Nanobody Mutants Against a CutA-like Protein

Target, the CutA-like periplasmic cation tolerance protein from Fokinia: MISIIYTTFQTTHDAKEIAMKILHEKLAFCVNLIPGAQSFYLSEGKMQNIEEVVLLIKTVEKCEDNLMKFISVHHPYDIPFIAKIASIPKDKCNDLYVNWLQTSEQHNFS

Starting design, a nanobody numbered sequentially along the chain shown: DVQLQASGGGSVQAGGSLRLSCVASQNIDDFQAMGWYRQVPGSQRERVALIDGSDTFYAGSVEGRFTISRDNAKNSIYLQMNNLKPEDSAVYYCRAYEDTFYWGQGTQVTVSS

Modelled complex:
Amino acid sequence: MISIIYTTFQTTHDAKEIAMKILHEKLAFCVNLIPGAQSFYLSEGKMQNIEEVVLLIKTVEKCEDNLMKFISVHHPYDIPFIAKIASIPKDKCNDLYVNWLQTSEQHNFS
Amino acid sequence: DVQLQASGGGSVQAGGSLRLSCVASQNIDDFQAMGWYRQVPGSQRERVALIDGSDTFYAGSVEGRFTISRDNAKNSIYLQMNNLKPEDSAVYYCRAYEDTFYWGQGTQVTVSS
């Protein structure tokens, strides 16, 4: 199973810092940074609008708990949102990517 | 029960320096990560600096000016704050992680222009 983890950051600097460490710690295989998200929410009855950077993190099921904990410990927000948003069977992903991921997984855990 | 005691806050002119200290009630080798957060009234706390083993993390606004360090013999972490700016004025909190988060009480830093 390929897992996609979602979280957001206020700045590209913070997002890059975490993304690089996730990869160095071998907790994921690829991280996408998507700047320019507009986030709307109510705070004390008032509409808030902030700009955020979205992180999409591609990993495998066995890394999920450690990845979620790592993001929680190192996240710059006091109360971040961190969630698995997809679980994708490997036979529902293109073969070249699955082969690359399996090779990387063997290297990281051998 | 984990106790964290933060100190070293105070008032300083812009361009000045301060050093914050956080003393833990236990061996800090037991913590996976320790760090400094700050809060301005009306805002949420934000991470200023974090140390996890030999790795350090800094907010972009303080990188190059602030330095986090640890002294295992004194069960302490420090935040050396150089070239302070009025924007750095906040209550600073020490935080440690071991299976859960532990927070110290805040120490006020005030930087006048």

The structures and outcomes below were all computed with a structure prediction model, and real binding may differ.

1. The first mutant carried one mutation, F to Y at position 101, in the binder's CDR3. In the starting design, which was also the first working design, F101 packed against V73 of the target. The mutant came out behind in the prediction, and the working design stayed as it was. The model gave no trustworthy placement for Y101, so its new contacts cannot be described. A likely reason is polarity: tyrosine adds a hydroxyl group to a ring that had been resting against a purely greasy valine.

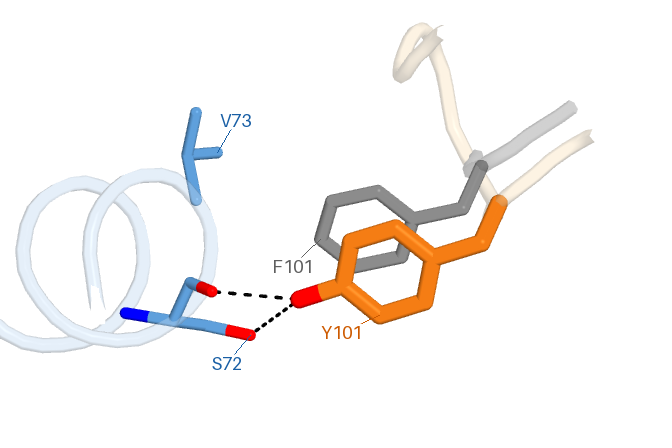
Close-up of F to Y at position 101, with the old side chain in gray, the new one in orange and target residues S72 and V73 in blue. Each close-up shows one of several predicted models, with close polar atoms joined by dashes; the discussion ignores those that don't recur across predictions.

2. The next mutant combined two CDR3 mutations, Y to R at position 97 and T to E at position 100. Y97 had packed on K69 and V73 of the target, while T100 had no steady contact with it. The modelled interface improved, and both mutations were carried forward. The side chain of R97 now formed hydrogen bonds to S72 of the target, to its backbone as well as its side chain. E100 still touched nothing steadily. Elsewhere, the binder's Q32 came to pack on V73, while R45 lost its salt bridge with D78 and R47 lost its own with E17. Arginine's capacity for hydrogen bonding probably suited the polar S72, but the two mutations arrived together and their effects cannot be separated here.

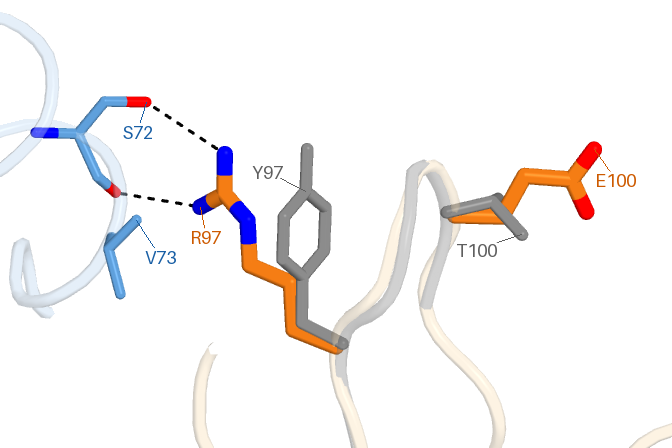
Close-up of Y to R at position 97 and T to E at position 100, with the old binder laid onto the new pose and target residues S72 and V73 drawn.

3. Two CDR2 mutations followed, L to G at position 50 and F to I at position 57. In the working design, L50 packed on H74 of the target, and F57 lay among E17, I18, K21 and H74. This mutant was predicted to weaken binding severely, and neither mutation was kept. No dependable pose emerged, so the new contacts are unknown. Both changes reduced side-chain size, and glycine has no side chain at all, so lost packing is a reasonable inference. Which mutation did more harm cannot be told from this pair.

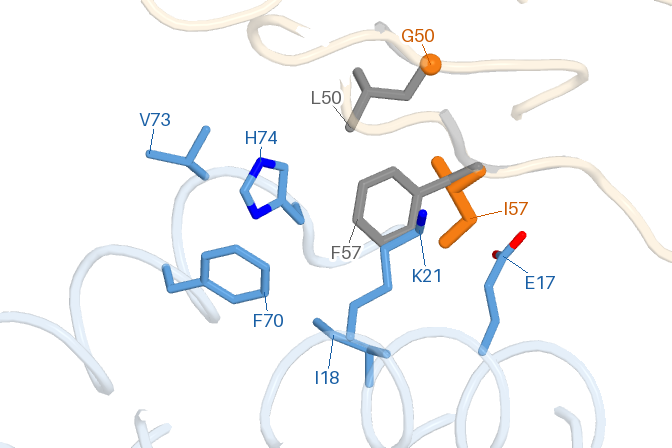
Close-up of F to I at position 57 and L to G at position 50, with the mutant laid onto the earlier design's pose and target residues E17, I18, K21, F70, V73 and H74 drawn.

4. This mutant paired S to D at position 54, in CDR2, with R to Y at position 97, which restored the starting residue there while leaving E100 in place. S54 had no steady contact with the target, and R97 held S72 through its hydrogen bonds. The mutant came out behind in the prediction, so the working design kept S54 and R97. Y97 again packed on K69 and V73, and D54 touched nothing steadily. Several contacts even returned: R47 to E17 by a salt bridge, the R95 side chain to the backbone of V73, and F101 to V73. The loss of R97's hydrogen bonds to S72 may outweigh these gains, though a contribution from D54 cannot be excluded.

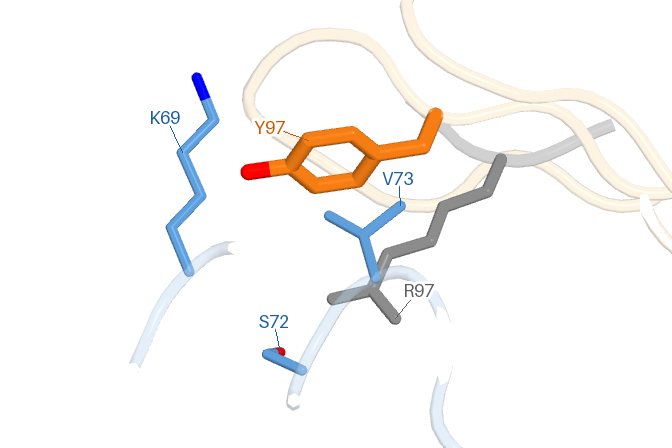
Close-up of R to Y at position 97, with target residues K69, S72 and V73 drawn.

5. Here the mutations were D to Y at position 52 and F to K at position 57, both in CDR2. D52 had made a hydrogen bond to H74 of the target and packed on it, while F57 filled the space among E17, I18, K21 and H74. The complex was predicted to be strongly destabilized, and the working design was unchanged. The model did not settle on a reliable arrangement for either new residue. One plausible factor is charge, since K57 would bring a positive group to a site already holding the target's K21. The loss of D52's hydrogen bond could matter as well, and the pair leaves the two effects entangled.

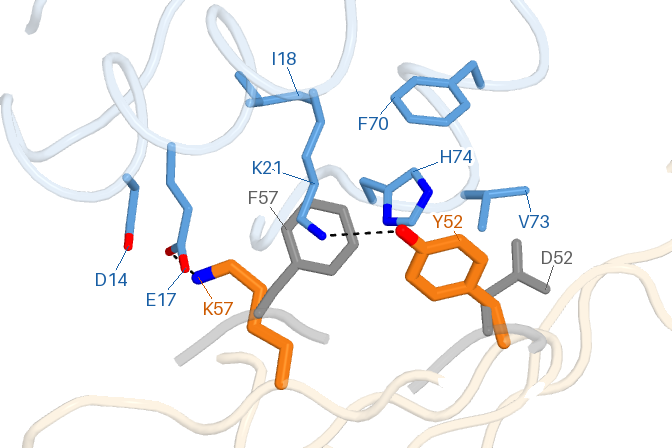
Close-up of F to K at position 57 and D to Y at position 52, with target residues D14, E17, I18, K21, F70, V73 and H74 drawn.

6. Next came D to Y at position 55 and T to K at position 56, neighbours in CDR2. D55 formed a salt bridge with K21 of the target but also sat close to E25, which carries the same negative charge. T56 made a hydrogen bond to K21 through its own backbone. The prediction put this mutant level with the working design, which was therefore retained. Y55 packed on K21, E25 and F70 and formed a hydrogen bond to E25, while K56 kept the backbone hydrogen bond. The new contacts of Y55 may simply have compensated for the lost salt bridge.

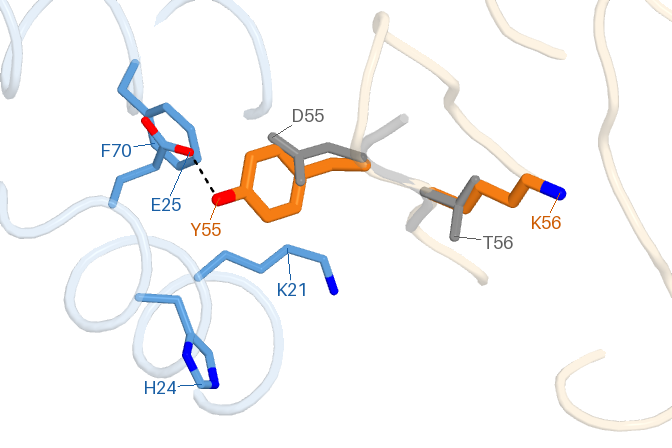
Close-up of D to Y at position 55 and T to K at position 56, with target residues K21, H24, E25 and F70 drawn.

7. This mutant joined A to G at position 33, in CDR1, with T to Y at position 56, in CDR2. A33 made only a slight contact with V73 of the target, and T56 contributed its backbone hydrogen bond to K21. The modelled interface deteriorated sharply, and both mutations were dropped. With no believable pose for the mutant, its contacts cannot be read. Tyrosine is much bulkier than threonine and may not have fitted, but the glycine at position 33 could also have played a part.

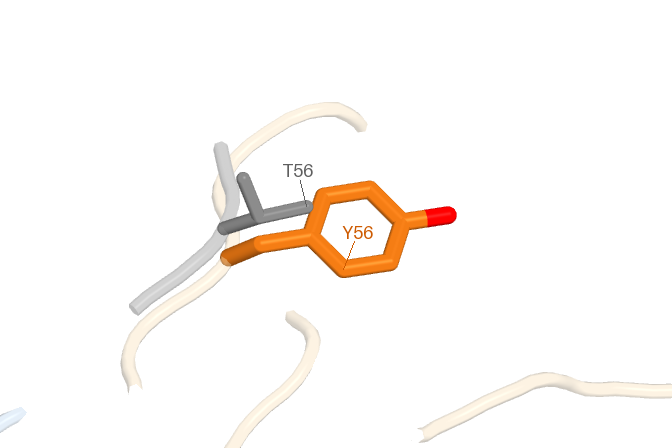
Close-up of T to Y at position 56, where no target residue is close enough to be drawn.

8. A single mutation, T to I at position 56, was then made in the working design. The residue being replaced was the same T56, bonded through its backbone to K21 of the target. The mutant fell far behind in the prediction and was set aside. Again the model offered no pose firm enough to interpret. Isoleucine is close to threonine in size but lacks its hydroxyl group, so a need for polarity here is possible. The contacts do not settle the matter, because the hydrogen bond seen in the working design did not involve the side chain.

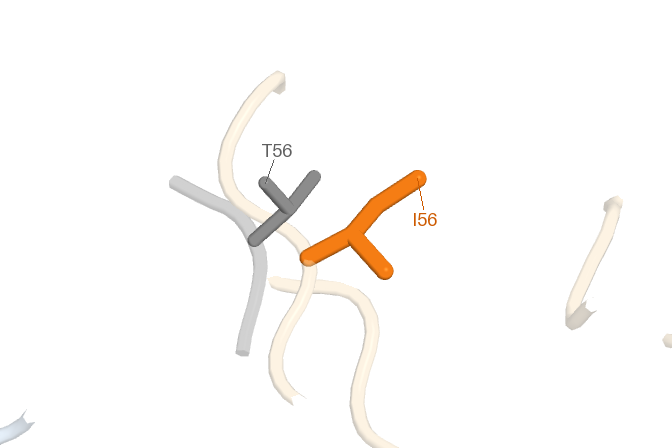
Close-up of T to I at position 56, where no target residue is close enough to be drawn.

9. Position 33 in CDR1 was changed on its own, from A to I. The alanine had lain at the edge of the interface, grazing V73 of the target. This mutation was predicted to weaken binding by a large margin, and A33 remained. The position of I33 was not predicted with confidence. Isoleucine and valine are both greasy, so polarity is an unlikely culprit; the extra bulk in a spot that had held a very small side chain is the simpler inference.

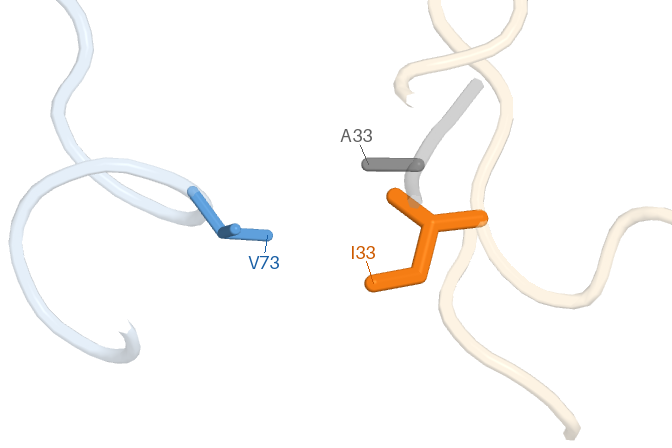
Close-up of A to I at position 33, with target residue V73 drawn.

10. The same position then received a far larger residue, A to W at position 33. As before, the side chain being replaced made just a light contact with the target's V73. The complex was predicted to be greatly destabilized, and the working design did not change. W33 had no well-defined placement. Size is again the likeliest explanation, as tryptophan is the bulkiest of the standard side chains.

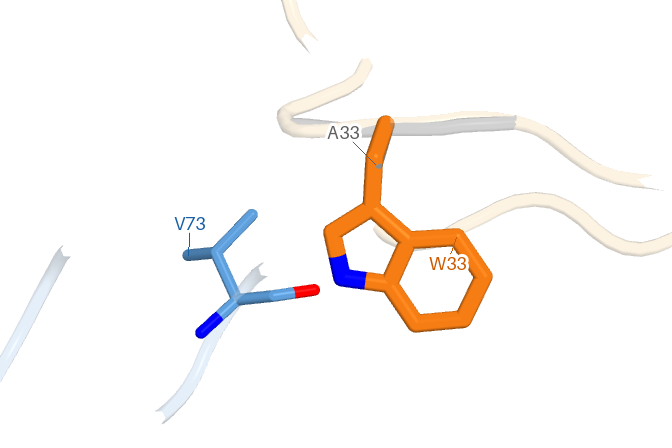
Close-up of A to W at position 33, with the mutant laid onto the earlier design's pose and target residue V73 drawn.

11. One step along CDR1, the mutation was Q to E at position 32. Q32 had packed on V73 of the target without any polar partner there. This mutant was predicted to strengthen binding, and E32 entered the working design. The new side chain kept its packing on V73 and added a salt bridge with the target's K69. Glutamate and glutamine are nearly the same size, so the gain probably came from the negative charge meeting a positive one.

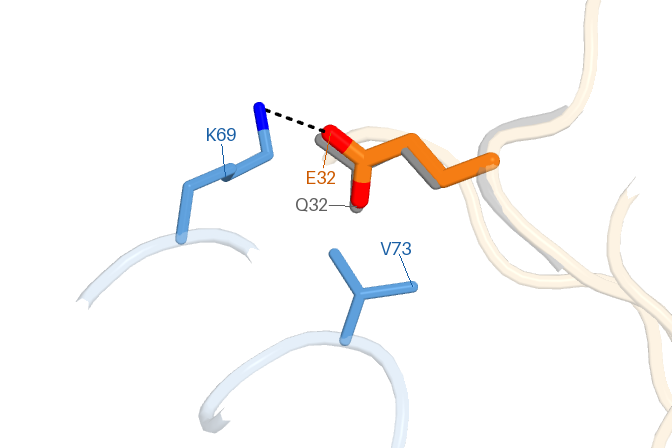
Close-up of Q to E at position 32, with target residues K69 and V73 drawn.

12. In CDR3, the mutation was E to R at position 98, a full reversal of charge. E98 had no steady contact with the target. The prediction showed no meaningful difference, and the working design kept E98. R98 likewise found no steady partner, which fits a side chain that plays little part in the interface.

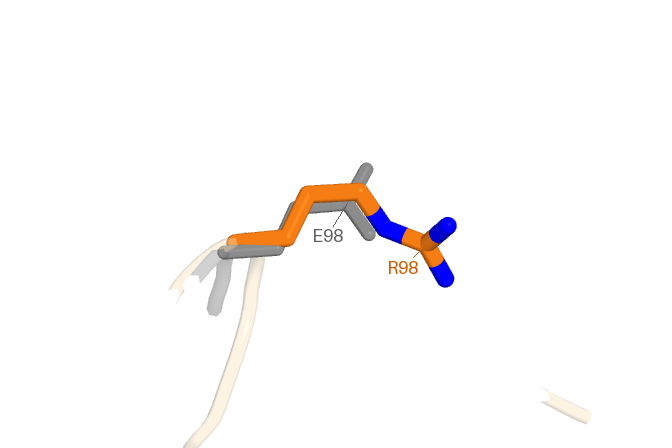
Close-up of E to R at position 98, where no target residue is close enough to be drawn.

13. Position 32 was revisited with E to L. The working design's E32 held K69 of the target in a salt bridge and packed on V73. The modelled interface deteriorated, and E32 stayed. L32 still packed on V73 but had nothing to offer K69. Since the greasy contact survived and the charged one did not, the missing salt bridge is the natural explanation.

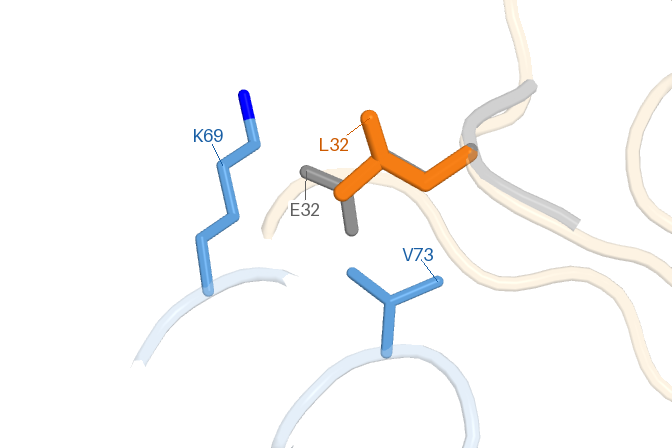
Close-up of E to L at position 32, with target residues K69 and V73 drawn.

14. The next mutation was A to Y at position 59, near the end of CDR2. A59 sat beside H13 of the target with only marginal contact. The mutant came out far behind in the prediction, and the alanine was retained. The model could not place Y59 convincingly. A large aromatic ring where a methyl group had been probably crowded the interface.

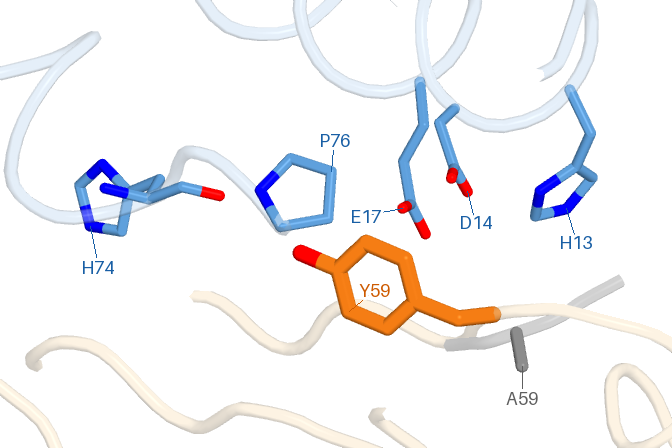
Close-up of A to Y at position 59, with the mutant laid onto the earlier design's pose and target residues H13, D14, E17, H74 and P76 drawn.

15. L to R at position 50 tested this CDR2 site alone. L50 had packed on H74 of the target. Binding was predicted to weaken drastically, and L50 was kept. No settled pose was available for R50. Arginine is longer and charged, so it likely made a poor substitute for a compact greasy side chain at this contact.

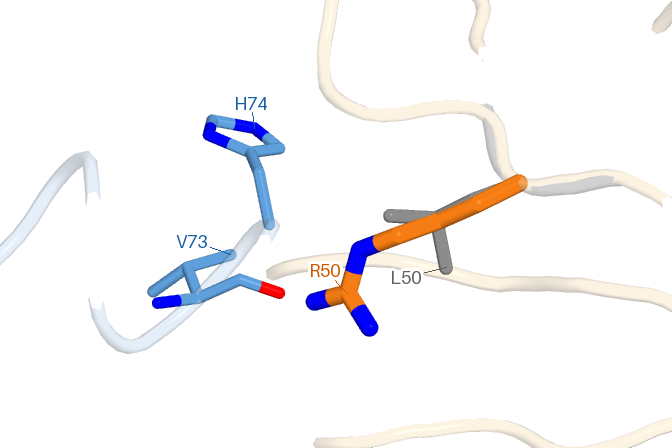
Close-up of L to R at position 50, with the mutant laid onto the earlier design's pose and target residues V73 and H74 drawn.

16. The last mutation was D to L at position 55, in CDR2. D55 formed a salt bridge with K21 of the target while lying near the like-charged E25. The mutant came out ahead in the prediction and became the working design. L55 packed on K21 and F70, and a salt bridge between the binder's R95 and the target's D78 disappeared. Exchanging a charge near E25 for a greasy side chain against F70 may explain the gain. Y55 had also reached F70 without changing the outcome, although it came with K56, so that contact alone may not be enough.

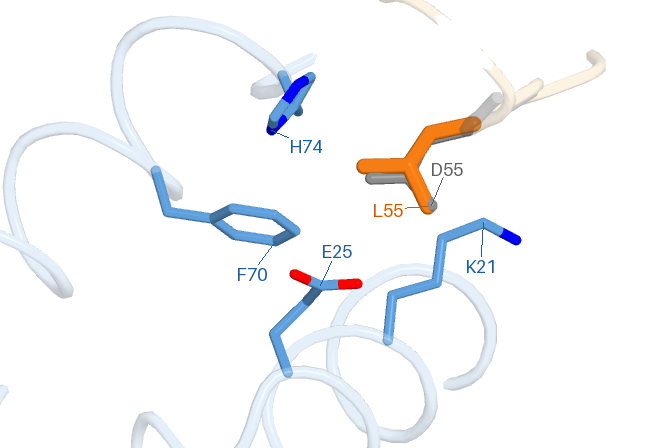
Close-up of D to L at position 55, with target residues K21, E25, F70 and H74 drawn.

The overall best was this last working design, predicted to be far ahead of the start. It carried Q to E at position 32, D to L at position 55, Y to R at position 97 and T to E at position 100: DVQLQASGGGSVQAGGSLRLSCVASQNIDDFEAMGWYRQVPGSQRERVALIDGSLTFYAGSVEGRFTISRDNAKNSIYLQMNNLKPEDSAVYYCRAREDEFYWGQGTQVTVSS

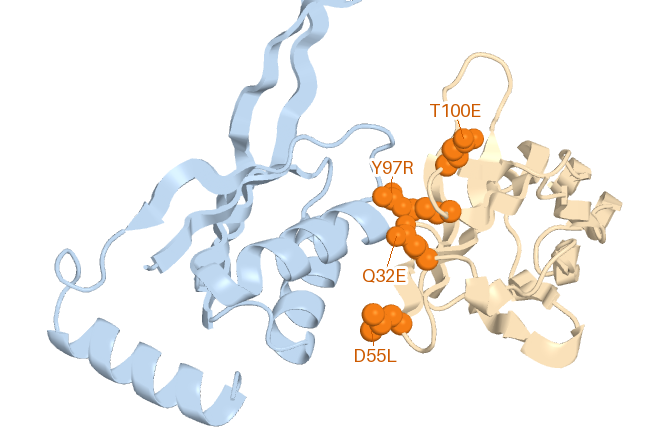
The whole final complex, with the target in pale blue, the binder in pale orange and the side chains that differ from the start as orange spheres.

What this target wants from a binder

The predictions favored a CDR2 centred on L50 and F57, greasy side chains packed around the target's H74, with F57 also reaching E17, I18 and K21. Arginine at position 50 was strongly disfavored on its own. The changes at F57 and at D52, which hydrogen-bonds to H74, were tested only in pairs, so their separate importance is less certain. At position 55, leucine was favored over aspartate, beside K21 and F70.

Around K69, S72 and V73, the predictions favored a negative charge at position 32 to meet K69, and a hydrogen-bonding arginine at position 97 to hold S72. The evidence for R97 is softer, because each change there came with another mutation. F101 was preferred to tyrosine, though only in the starting design.

Small residues were favored at positions 33 and 59, where large side chains were heavily penalized. Position 56 is less clear: threonine did well, isoleucine did badly, tyrosine failed alongside G33, and lysine was tolerated alongside Y55. Position 98 accepted either charge, so it offers freedom but little expected gain. R47, Y58 and E63 also touched the target in the final model but were never varied, so keeping them is the cautious choice.